The starting design is a 124-residue nanobody that sits against the SUKH-3 immunity protein of an Actinomycetes toxin-antitoxin system, covering several strands and their neighbouring loops. All structures and binding outcomes described here are computed, not measured.

Target sequence: MEQDTRNGTAPLVRDVLPVLTAELVRLLEEEGERELAICAHDLRIVADCGCGDDFCQSFYTEPRPHGPYGPGHRNVCLVVDRGYLILDVVHGRIMFVEVLDRPELRPALTAALAAARAAASPTPPTGAEA

Starting design: EVQLVESGGGLVQPGGSLRLSCAASGFTLRYFNMGWFRQAPGQEREFVALISDNGDRTDYSDSAKGRFTISRDNAKNTVYLQMNSLKPEDTGVYFCAATASAHFNTDENYMAYWGQGTQVTVSS

Predicted starting complex, target first:
């Protein structure tokens, strides 16, 4: 039985960046963040950071907020051998994955974001353009 | 290990000036937007100034505009706050903080790394 892993328009992090997913789960478990580690399995690549910096491979895993995240917001800083890995968490939900100086992730991330952007387009239905 | 260490605080008379420094170790400032926050005893910590990772954007609280200037020297891994025309209400502990480049936002909850603070006292 085949399952379509394209749930709506946003690709799964575990399908696009499986090594990063394994790293997140392991590091979150090491930090005692068991519930976040479980949630990390199901993260989706929703949008890029929008900063344009070439050292930044960060992405949203939930829709962009309309303003500050507010009182439930905390950072979870994960210790990595190279670069930086920081999570923005709001009330136990991972909202944004901060990935700095991890350029090997960029090709897959770029392709996944292009796919997500195309599926979210307000232009005519995809069938009309194909 | 990431460390941010503030210095340059002290006692100064109203109308005086101080220059705060924030030295970073264990991490590279160029990946981060840097900010200054302050806290008076018994008060919530409040935003003072923010500078983008490459220095091309700055933001200031209303109370800091026109009196304070944030700057950075990425080669020295250091951020500065030049404080002029100091007033007694500027008294407090001043904290350096960092948020990754994706978040140019003055909300303290976006800051991933914090210094220990340096005391500034403005008193006649």
């Amino acid at each position: 039985m085949e399952q379509d892993t394209r749930n709506g328009t946003a690709p799964l992090v575990r399908d696009v960046l499986p090594v990063l997913t394994a790293e997140l789960v392991r590091l979150l478990e090491e930090e005692g963040e068991r519930e976040l580690a479980i949630c990390a399995h199901d993260l989706r690549i929703v949008a890029d950071c929008g900063c344009g910096d070439d050292f930044c491979q960060s992405f949203y895993t939930e829709p962009r907020p309309h303003g500050p995240y507010g009182p439930g917001h905390r950072n979870v800083c994960l210790v990595v051998d190279r670069g930086y890995l920081i999570l923005d968490v709001v009330h136990g939900r991972i909202m944004f994955v901060e990935v700095l100086d991890r350029p090997e992730l960029r090709p897959a991330l770029t392709a996944a974001l292009a796919a997500a952007r195309a599926a979210a387009s307000p232009t005519p239905p995809t069938g009309a353009e194909a | 290990e990431v460390q941010l260490v503030e210095s340059g605080g002290g006692l100064v008379q109203p109308g005086g000036s101080l220059r705060l420094s924030c030295a970073a170790s264990g991490f590279t400032l160029r990946y981060f937007n840097m900010g200054w926050f302050r806290q008076a005893p018994g008060q919530e910590r409040e935003f003072v100034a923010l500078i983008s990772d490459n220095g091309d954007r700055t933001d200031y609280s209303d109370s800091a505009k026109g009196r304070f200037t944030i700057s950075r020297d990425n080669a020295k891994n250091t951020v500065y706050l030049q404080m002029n025309s100091l007033k007694p209400e500027d008294t407090g502990v001043y904290f350096c903080a960092a948020t990754a480049s994706a978040h140019f936002n003055t909300d303290e909850n976006y800051m991933a790394y914090w210094g220990q603070g340096t005391q500034v006292t403005v008193s006649s």

Numbering is sequential along each chain, not by an antibody scheme. In the binder's CDR1, Phe27, Thr28, Tyr31 and Phe32 gather around target Tyr84. CDR3 runs from target Phe96 and Glu98 across Ile86 to His73 and Asn75.

Round 1 makes the replacement D53S in CDR2, where binder Asp53 lies close to the target's own Asp53. Predicted binding after D53S is greatly improved. Ser53 only grazes target Asp53 and Phe55, so the gain probably comes from relieving repulsion between two carboxylates. This variant becomes the parent, the design on which further replacements are made.

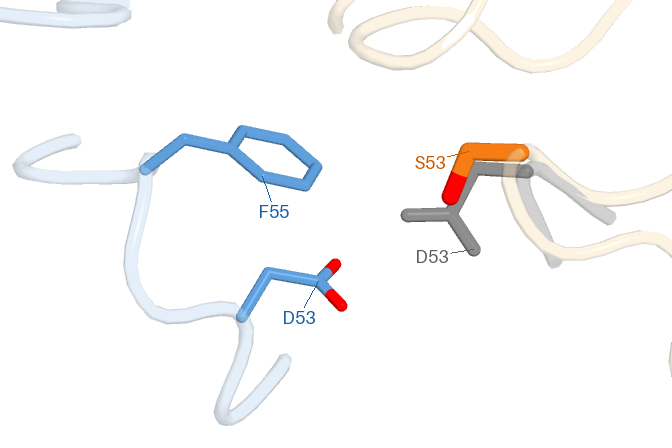
D53S beside target Asp53 and Phe55, with the old side chain gray, the new one orange and target residues blue. Dashes in these pictures mark polar contacts in a single prediction; the text follows the consensus of the predictions, so the two can differ.

Round 2 combines A100G and S101V in CDR3. In the parent, Ala100 rests on target Glu98 and Ser101 has no steady partner. With both in place, the target is predicted to be engaged about as well as by the parent, which is kept. Val101 meets target Cys51, Phe55 and Cys56, but Gly100 hardly reaches Glu98 and binder Tyr31 loses its hydrogen bond to target Asp101. Gains and losses may cancel.

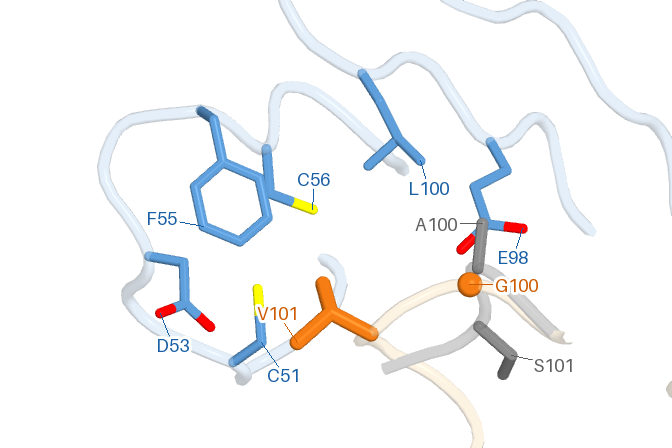
S101V and A100G near target Cys51, Phe55, Cys56 and Glu98, with the old binder laid onto the new pose.

Round 3 tests A100G alone, removing the methyl group that touches target Glu98. In the model, this variant seems to bind about as strongly as the parent, and it is not carried forward. Gly100 merely brushes target Glu98 and Leu100, suggesting that the methyl contact contributes little.

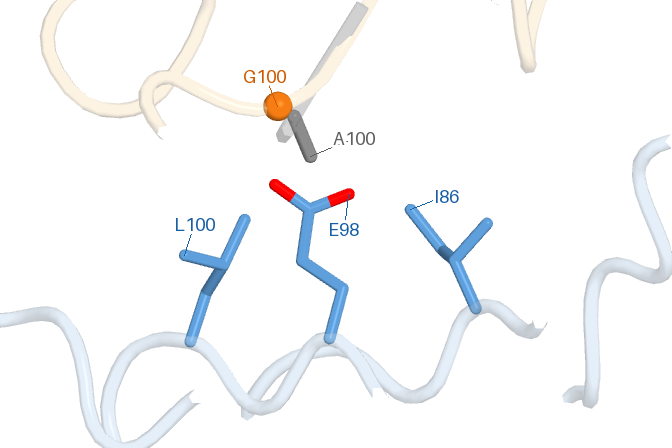
A100G near target Ile86, Glu98 and Leu100.

Round 4 pairs A100G with A112V. Binder Ala100 touches target Glu98, while Ala112 lies against target Asn75 and Ile86. For this variant, we'd expect stronger binding than the parent's, and it becomes the new parent. Val112 keeps both partners and adds target Cys77, and binder Ala102 gains a backbone hydrogen bond to Glu98, although binder Phe32 and Tyr113 lose some packing. Since A100G alone is neutral, the valine likely makes the difference by covering this largely nonpolar patch more fully.

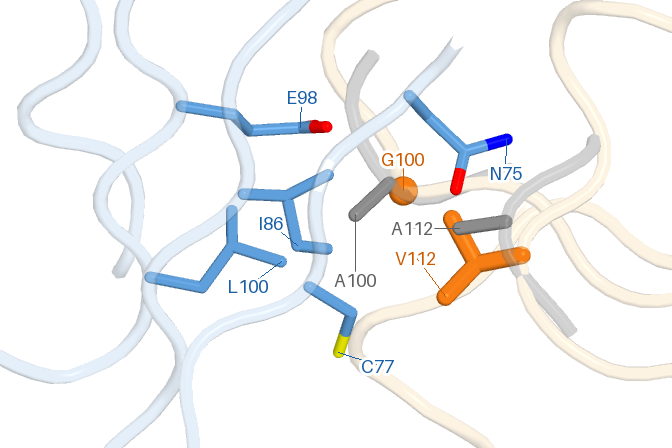
A112V and A100G with target Asn75, Cys77, Ile86, Glu98 and Leu100.

Round 5 introduces F27H and F32L, replacing two binder rings that lean on target Tyr84. Predicted binding after these replacements is reduced, and the parent stays. Leu32 still contacts Tyr84, but His27 scarcely does, and CDR3 loses some packing against target Pro68, His73 and Glu98. A weaker aromatic cluster is a plausible cause, though neither replacement is tested alone.

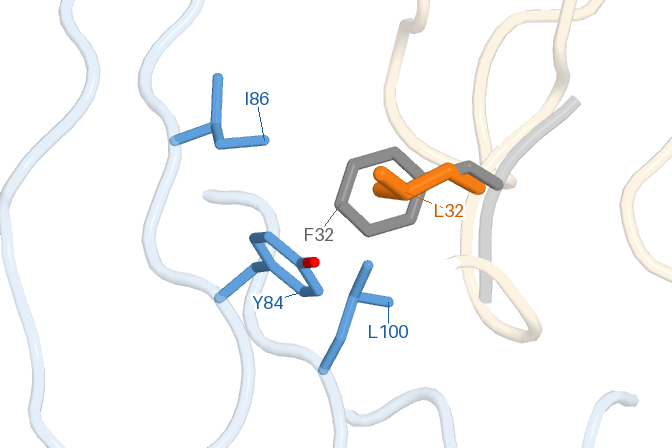
F32L near target Tyr84, Ile86 and Leu100.

Round 6 applies S101V to the current parent, whose Ser101 touches target Phe55 and makes a backbone hydrogen bond to Glu98. With S101V in place, the target is predicted to be engaged worse than by the parent. Val101 retains both interactions and adds target Cys56, but binder Ala102 loses its packing with Glu98, as does binder Asp107 with target Pro68. The branched side chain may shift the loop unfavorably in this background.

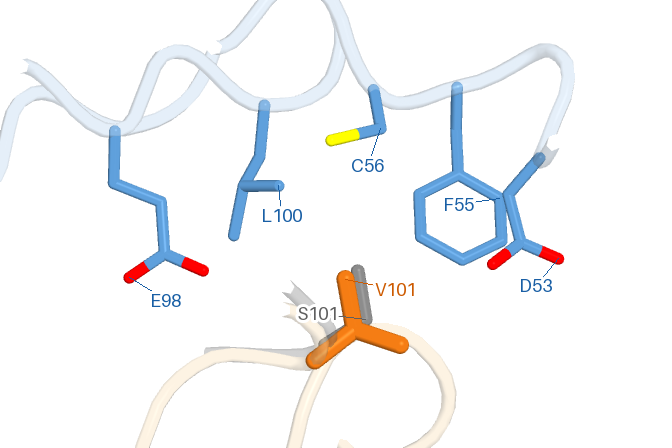
S101V near target Asp53, Phe55, Cys56 and Glu98.

Round 7 makes Y31G. Binder Tyr31 lies against target Phe55, Tyr84 and Asp101, hydrogen bonding to the last. The modelled variant seems to bind far less strongly than the parent. Gly31 makes little contact, and binder Ala102 loses its hold on target Glu98. Binder Arg30 gains a salt bridge to target Asp53 and a contact with Phe55, but these apparently cannot offset the losses on their own.

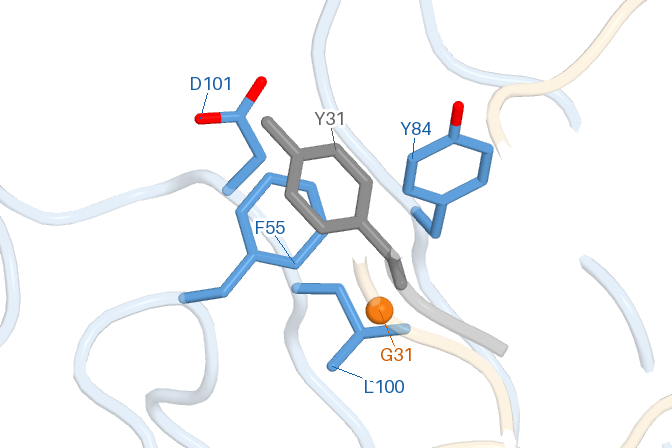
Y31G with target Phe55, Tyr84, Leu100 and Asp101.

Round 8 tests G100R, where the parent's glycine lightly touches target Glu98 and Leu100. For the G100R variant, we'd expect much weaker binding than the parent's. The binder can no longer be placed reliably, so no contacts can be assigned. Despite the acidic target residues nearby, there is probably too little room for arginine.

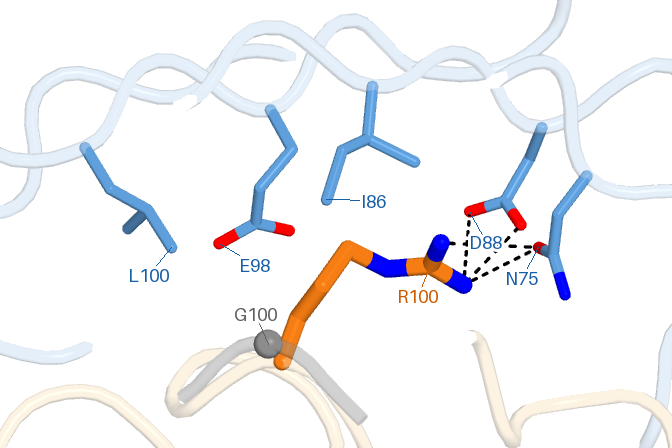
G100R near target Asn75, Ile86, Asp88, Glu98 and Leu100.

Round 9 makes N109S. Binder Asn109 rests against target His73 and hydrogen bonds to Asn75 through the backbone. Predicted binding after N109S is essentially unchanged, so the parent is kept. Ser109 preserves both interactions and adds a hydrogen bond to His73, which may do little more than replace one with water.

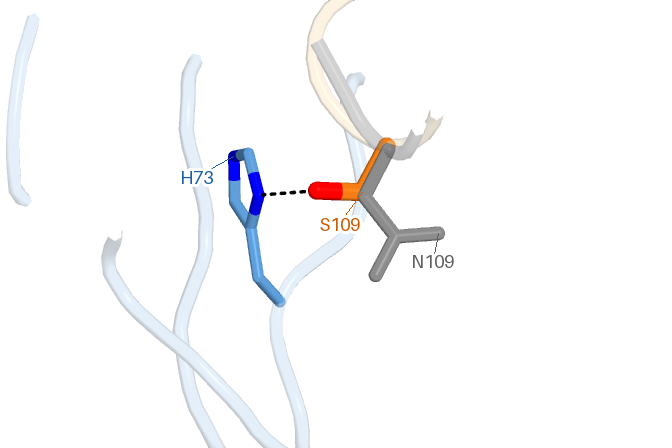
N109S beside target His73.

Round 10 introduces M111Q at a binder position whose only link to the target is a backbone hydrogen bond with Asn75. With M111Q in place, predicted engagement is far worse than the parent's. That bond survives, and binder Tyr113 loses its contact with target Cys77. So small a change does not explain the drop; a nonpolar side chain here may help CDR3 hold its shape.

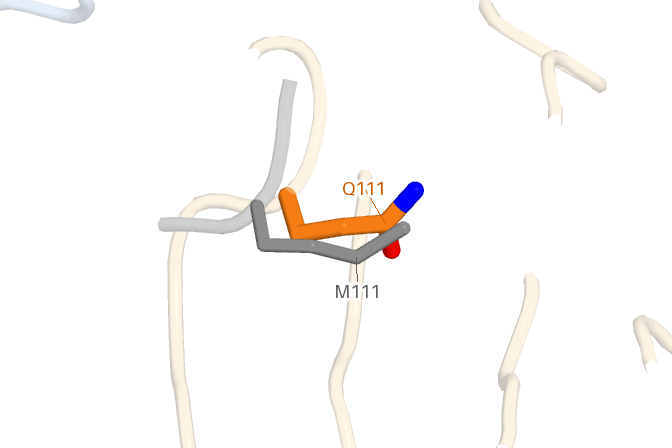
M111Q, with no target residue close enough to be drawn.

Round 11 combines Y31H and N105S. Binder Tyr31 spans target Phe55, Tyr84 and Asp101, whereas Asn105 just skims target Pro68. In the prediction, this variant binds far less strongly than the parent. His31 keeps Phe55 and hydrogen bonds to target Asp53 but gives up Tyr84 and Asp101. Ser105 has no lasting contact, and binder Asp107 and Tyr110 leave Pro68. Either replacement could be responsible.

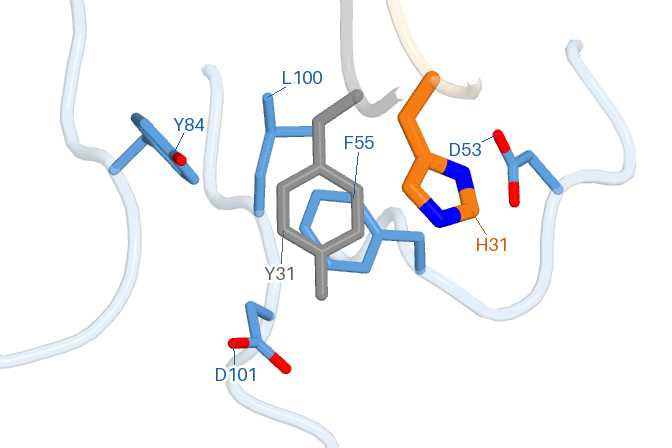
Y31H with target Asp53, Phe55, Tyr84 and Asp101.

Round 12 makes Y31L, F32E, N109D and Y110H together. Binder Tyr31 and Phe32 both touch target Tyr84, Asn109 meets His73 and Asn75, and Tyr110 covers Pro68, Tyr69 and His73. We'd expect this variant's binding to be much weaker than the parent's. No dependable pose emerges. Losing large rings while adding negative charge against an acidic target is a possible cause.

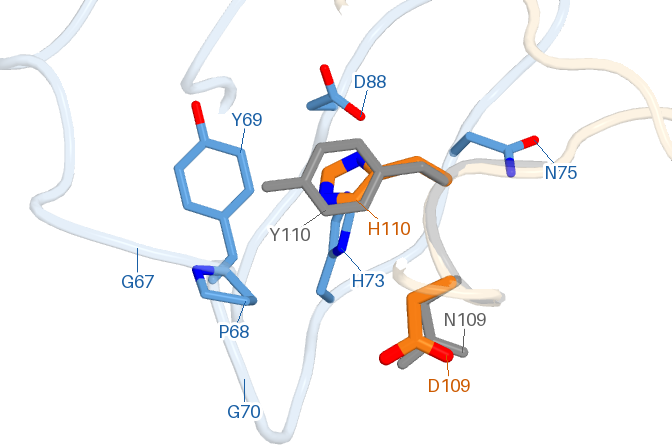
Y110H and N109D near target Pro68, Tyr69, His73 and Asn75, with the variant laid onto the parent's pose.

Round 13 introduces F27W, S53R, S101R and N109V. In the parent, these positions lie by target Tyr84, Asp53, Phe55 and His73, respectively. Predicted binding after these replacements is sharply reduced. Binder Arg53 forms a salt bridge with target Asp53, Arg101 reaches target Leu100, and Trp27 and Val109 keep the old partners. However, the hydrogen bonds from binder Tyr31 to target Asp101 and binder Ala102 to target Glu98 disappear, perhaps because the added bulk displaces both loops.

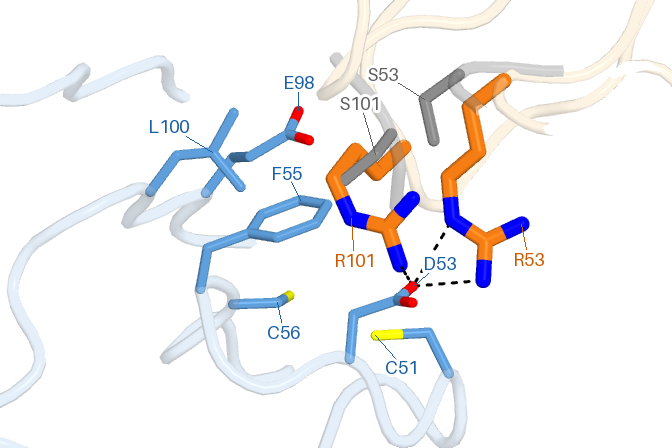
S101R and S53R near target Asp53, Phe55, Glu98 and Leu100.

Round 14 combines Y31K, G100Y, H103F and Y113M. Binder Tyr31 and His103 hydrogen bond to target Asp101 and Asp88, respectively, while Gly100 sits near target Glu98 and Tyr113 touches Cys77. With these in place, the target is predicted to be engaged far worse than by the parent. The pose is too uncertain to interpret, although crowding at binder position 100 would agree with round 8.

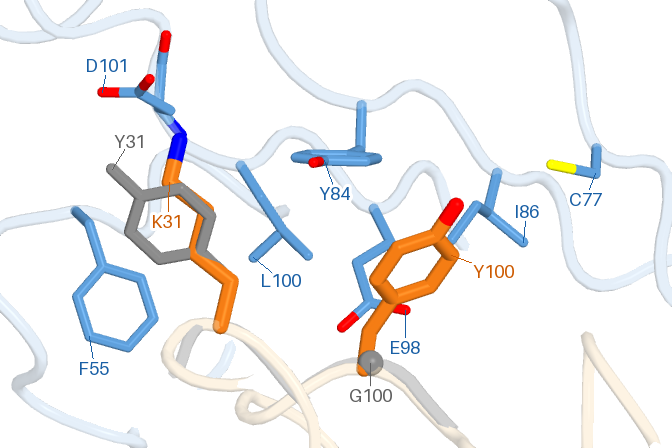
Y31K and G100Y near target Phe55, Tyr84, Ile86 and Glu98, with the variant laid onto the parent's pose.

Round 15 makes Y31G, S101V, A102S and M111F. Binder Tyr31 contacts target Phe55, Tyr84 and Asp101; Ser101 contacts Phe55 and Glu98; Ala102 contacts Phe96 and Glu98; and Met111 has its backbone bond to Asn75. The modelled variant seems to bind more strongly than the parent, and it takes the parent's place. Ser102 adds hydrogen bonds to target Ser58 and Glu98, Val101 lies against target Asp53 and Cys56, and Phe111 keeps the backbone bond. Gly31 contributes little contact, while binder Arg30 engages target Asp53 and Phe55 as in round 7.

Y31G and S101V are each unfavorable alone in the same parent, so context matters. The new serine hydroxyl may anchor CDR3 and Phe111 may support it, but no variant isolates either.

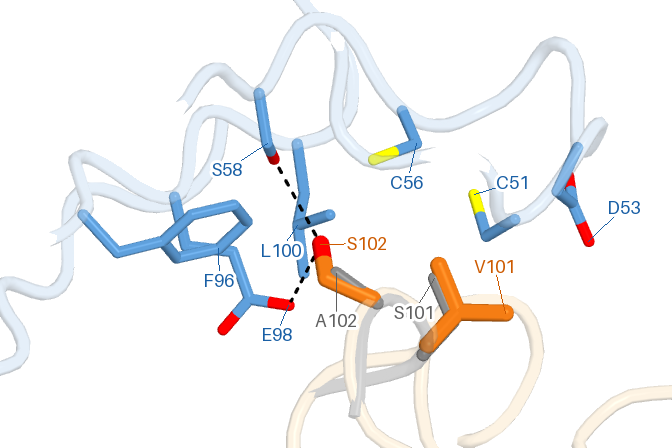
A102S and S101V with target Asp53, Cys56, Ser58, Phe96 and Glu98.

Round 16 pairs F32Y with Y110G. Binder Phe32 sits against target Tyr84 and Leu100, and Tyr110 against target Tyr69 and His73. For this variant, we'd expect far weaker binding than the parent's, and the parent stays. The model finds no reliable placement. Loss of the Tyr110 ring is a likely cause, though the added hydroxyl at position 32 may also matter.

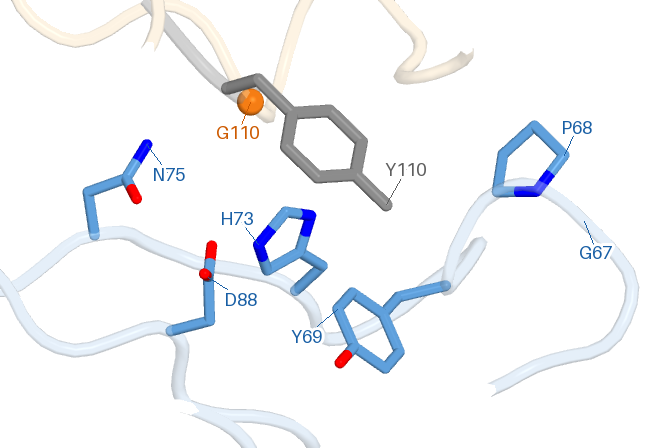
Y110G near target Pro68, Tyr69 and His73.

The best design is that of round 15, which carries Y31G, D53S, A100G, S101V, A102S, M111F and A112V. Its interface is modelled with confidence, and its predicted binding is far better than the starting design's.

Final design: EVQLVESGGGLVQPGGSLRLSCAASGFTLRGFNMGWFRQAPGQEREFVALISSNGDRTDYSDSAKGRFTISRDNAKNTVYLQMNSLKPEDTGVYFCAATGVSHFNTDENYFVYWGQGTQVTVSS

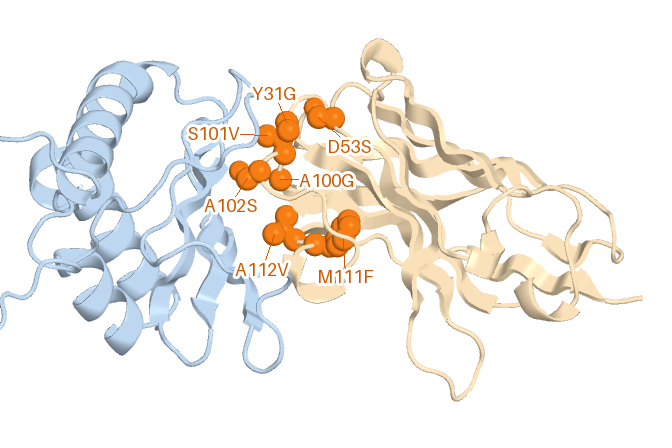
The final complex, with the target pale blue, the binder pale orange and side chains that differ from the start as orange spheres.

Against this target, the predictions favor aromatic side chains at binder positions 27 and 32, around target Tyr84, and at 110, against Tyr69 and His73. CDR3 carries most of the remaining interface. Its polar Ser102 and His103 hydrogen bond to target Ser58, Glu98 and Asp88, and its Val112 and Tyr113 cover target Ile86 and Cys77. Binder positions 109 and 111 hold target Asn75 through backbone bonds, with asparagine or serine suiting 109 and a large nonpolar residue apparently suiting 111. Near target Asp53 and Asp54, the best design has a small neutral residue at 53 and salt bridges from Arg30.

The predictions argue against an acid at binder position 53, bulk at 100 and glutamine at 111. They also favor keeping Tyr31 unless CDR3 changes with it, since its removal succeeds only alongside Val101, Ser102 and Phe111.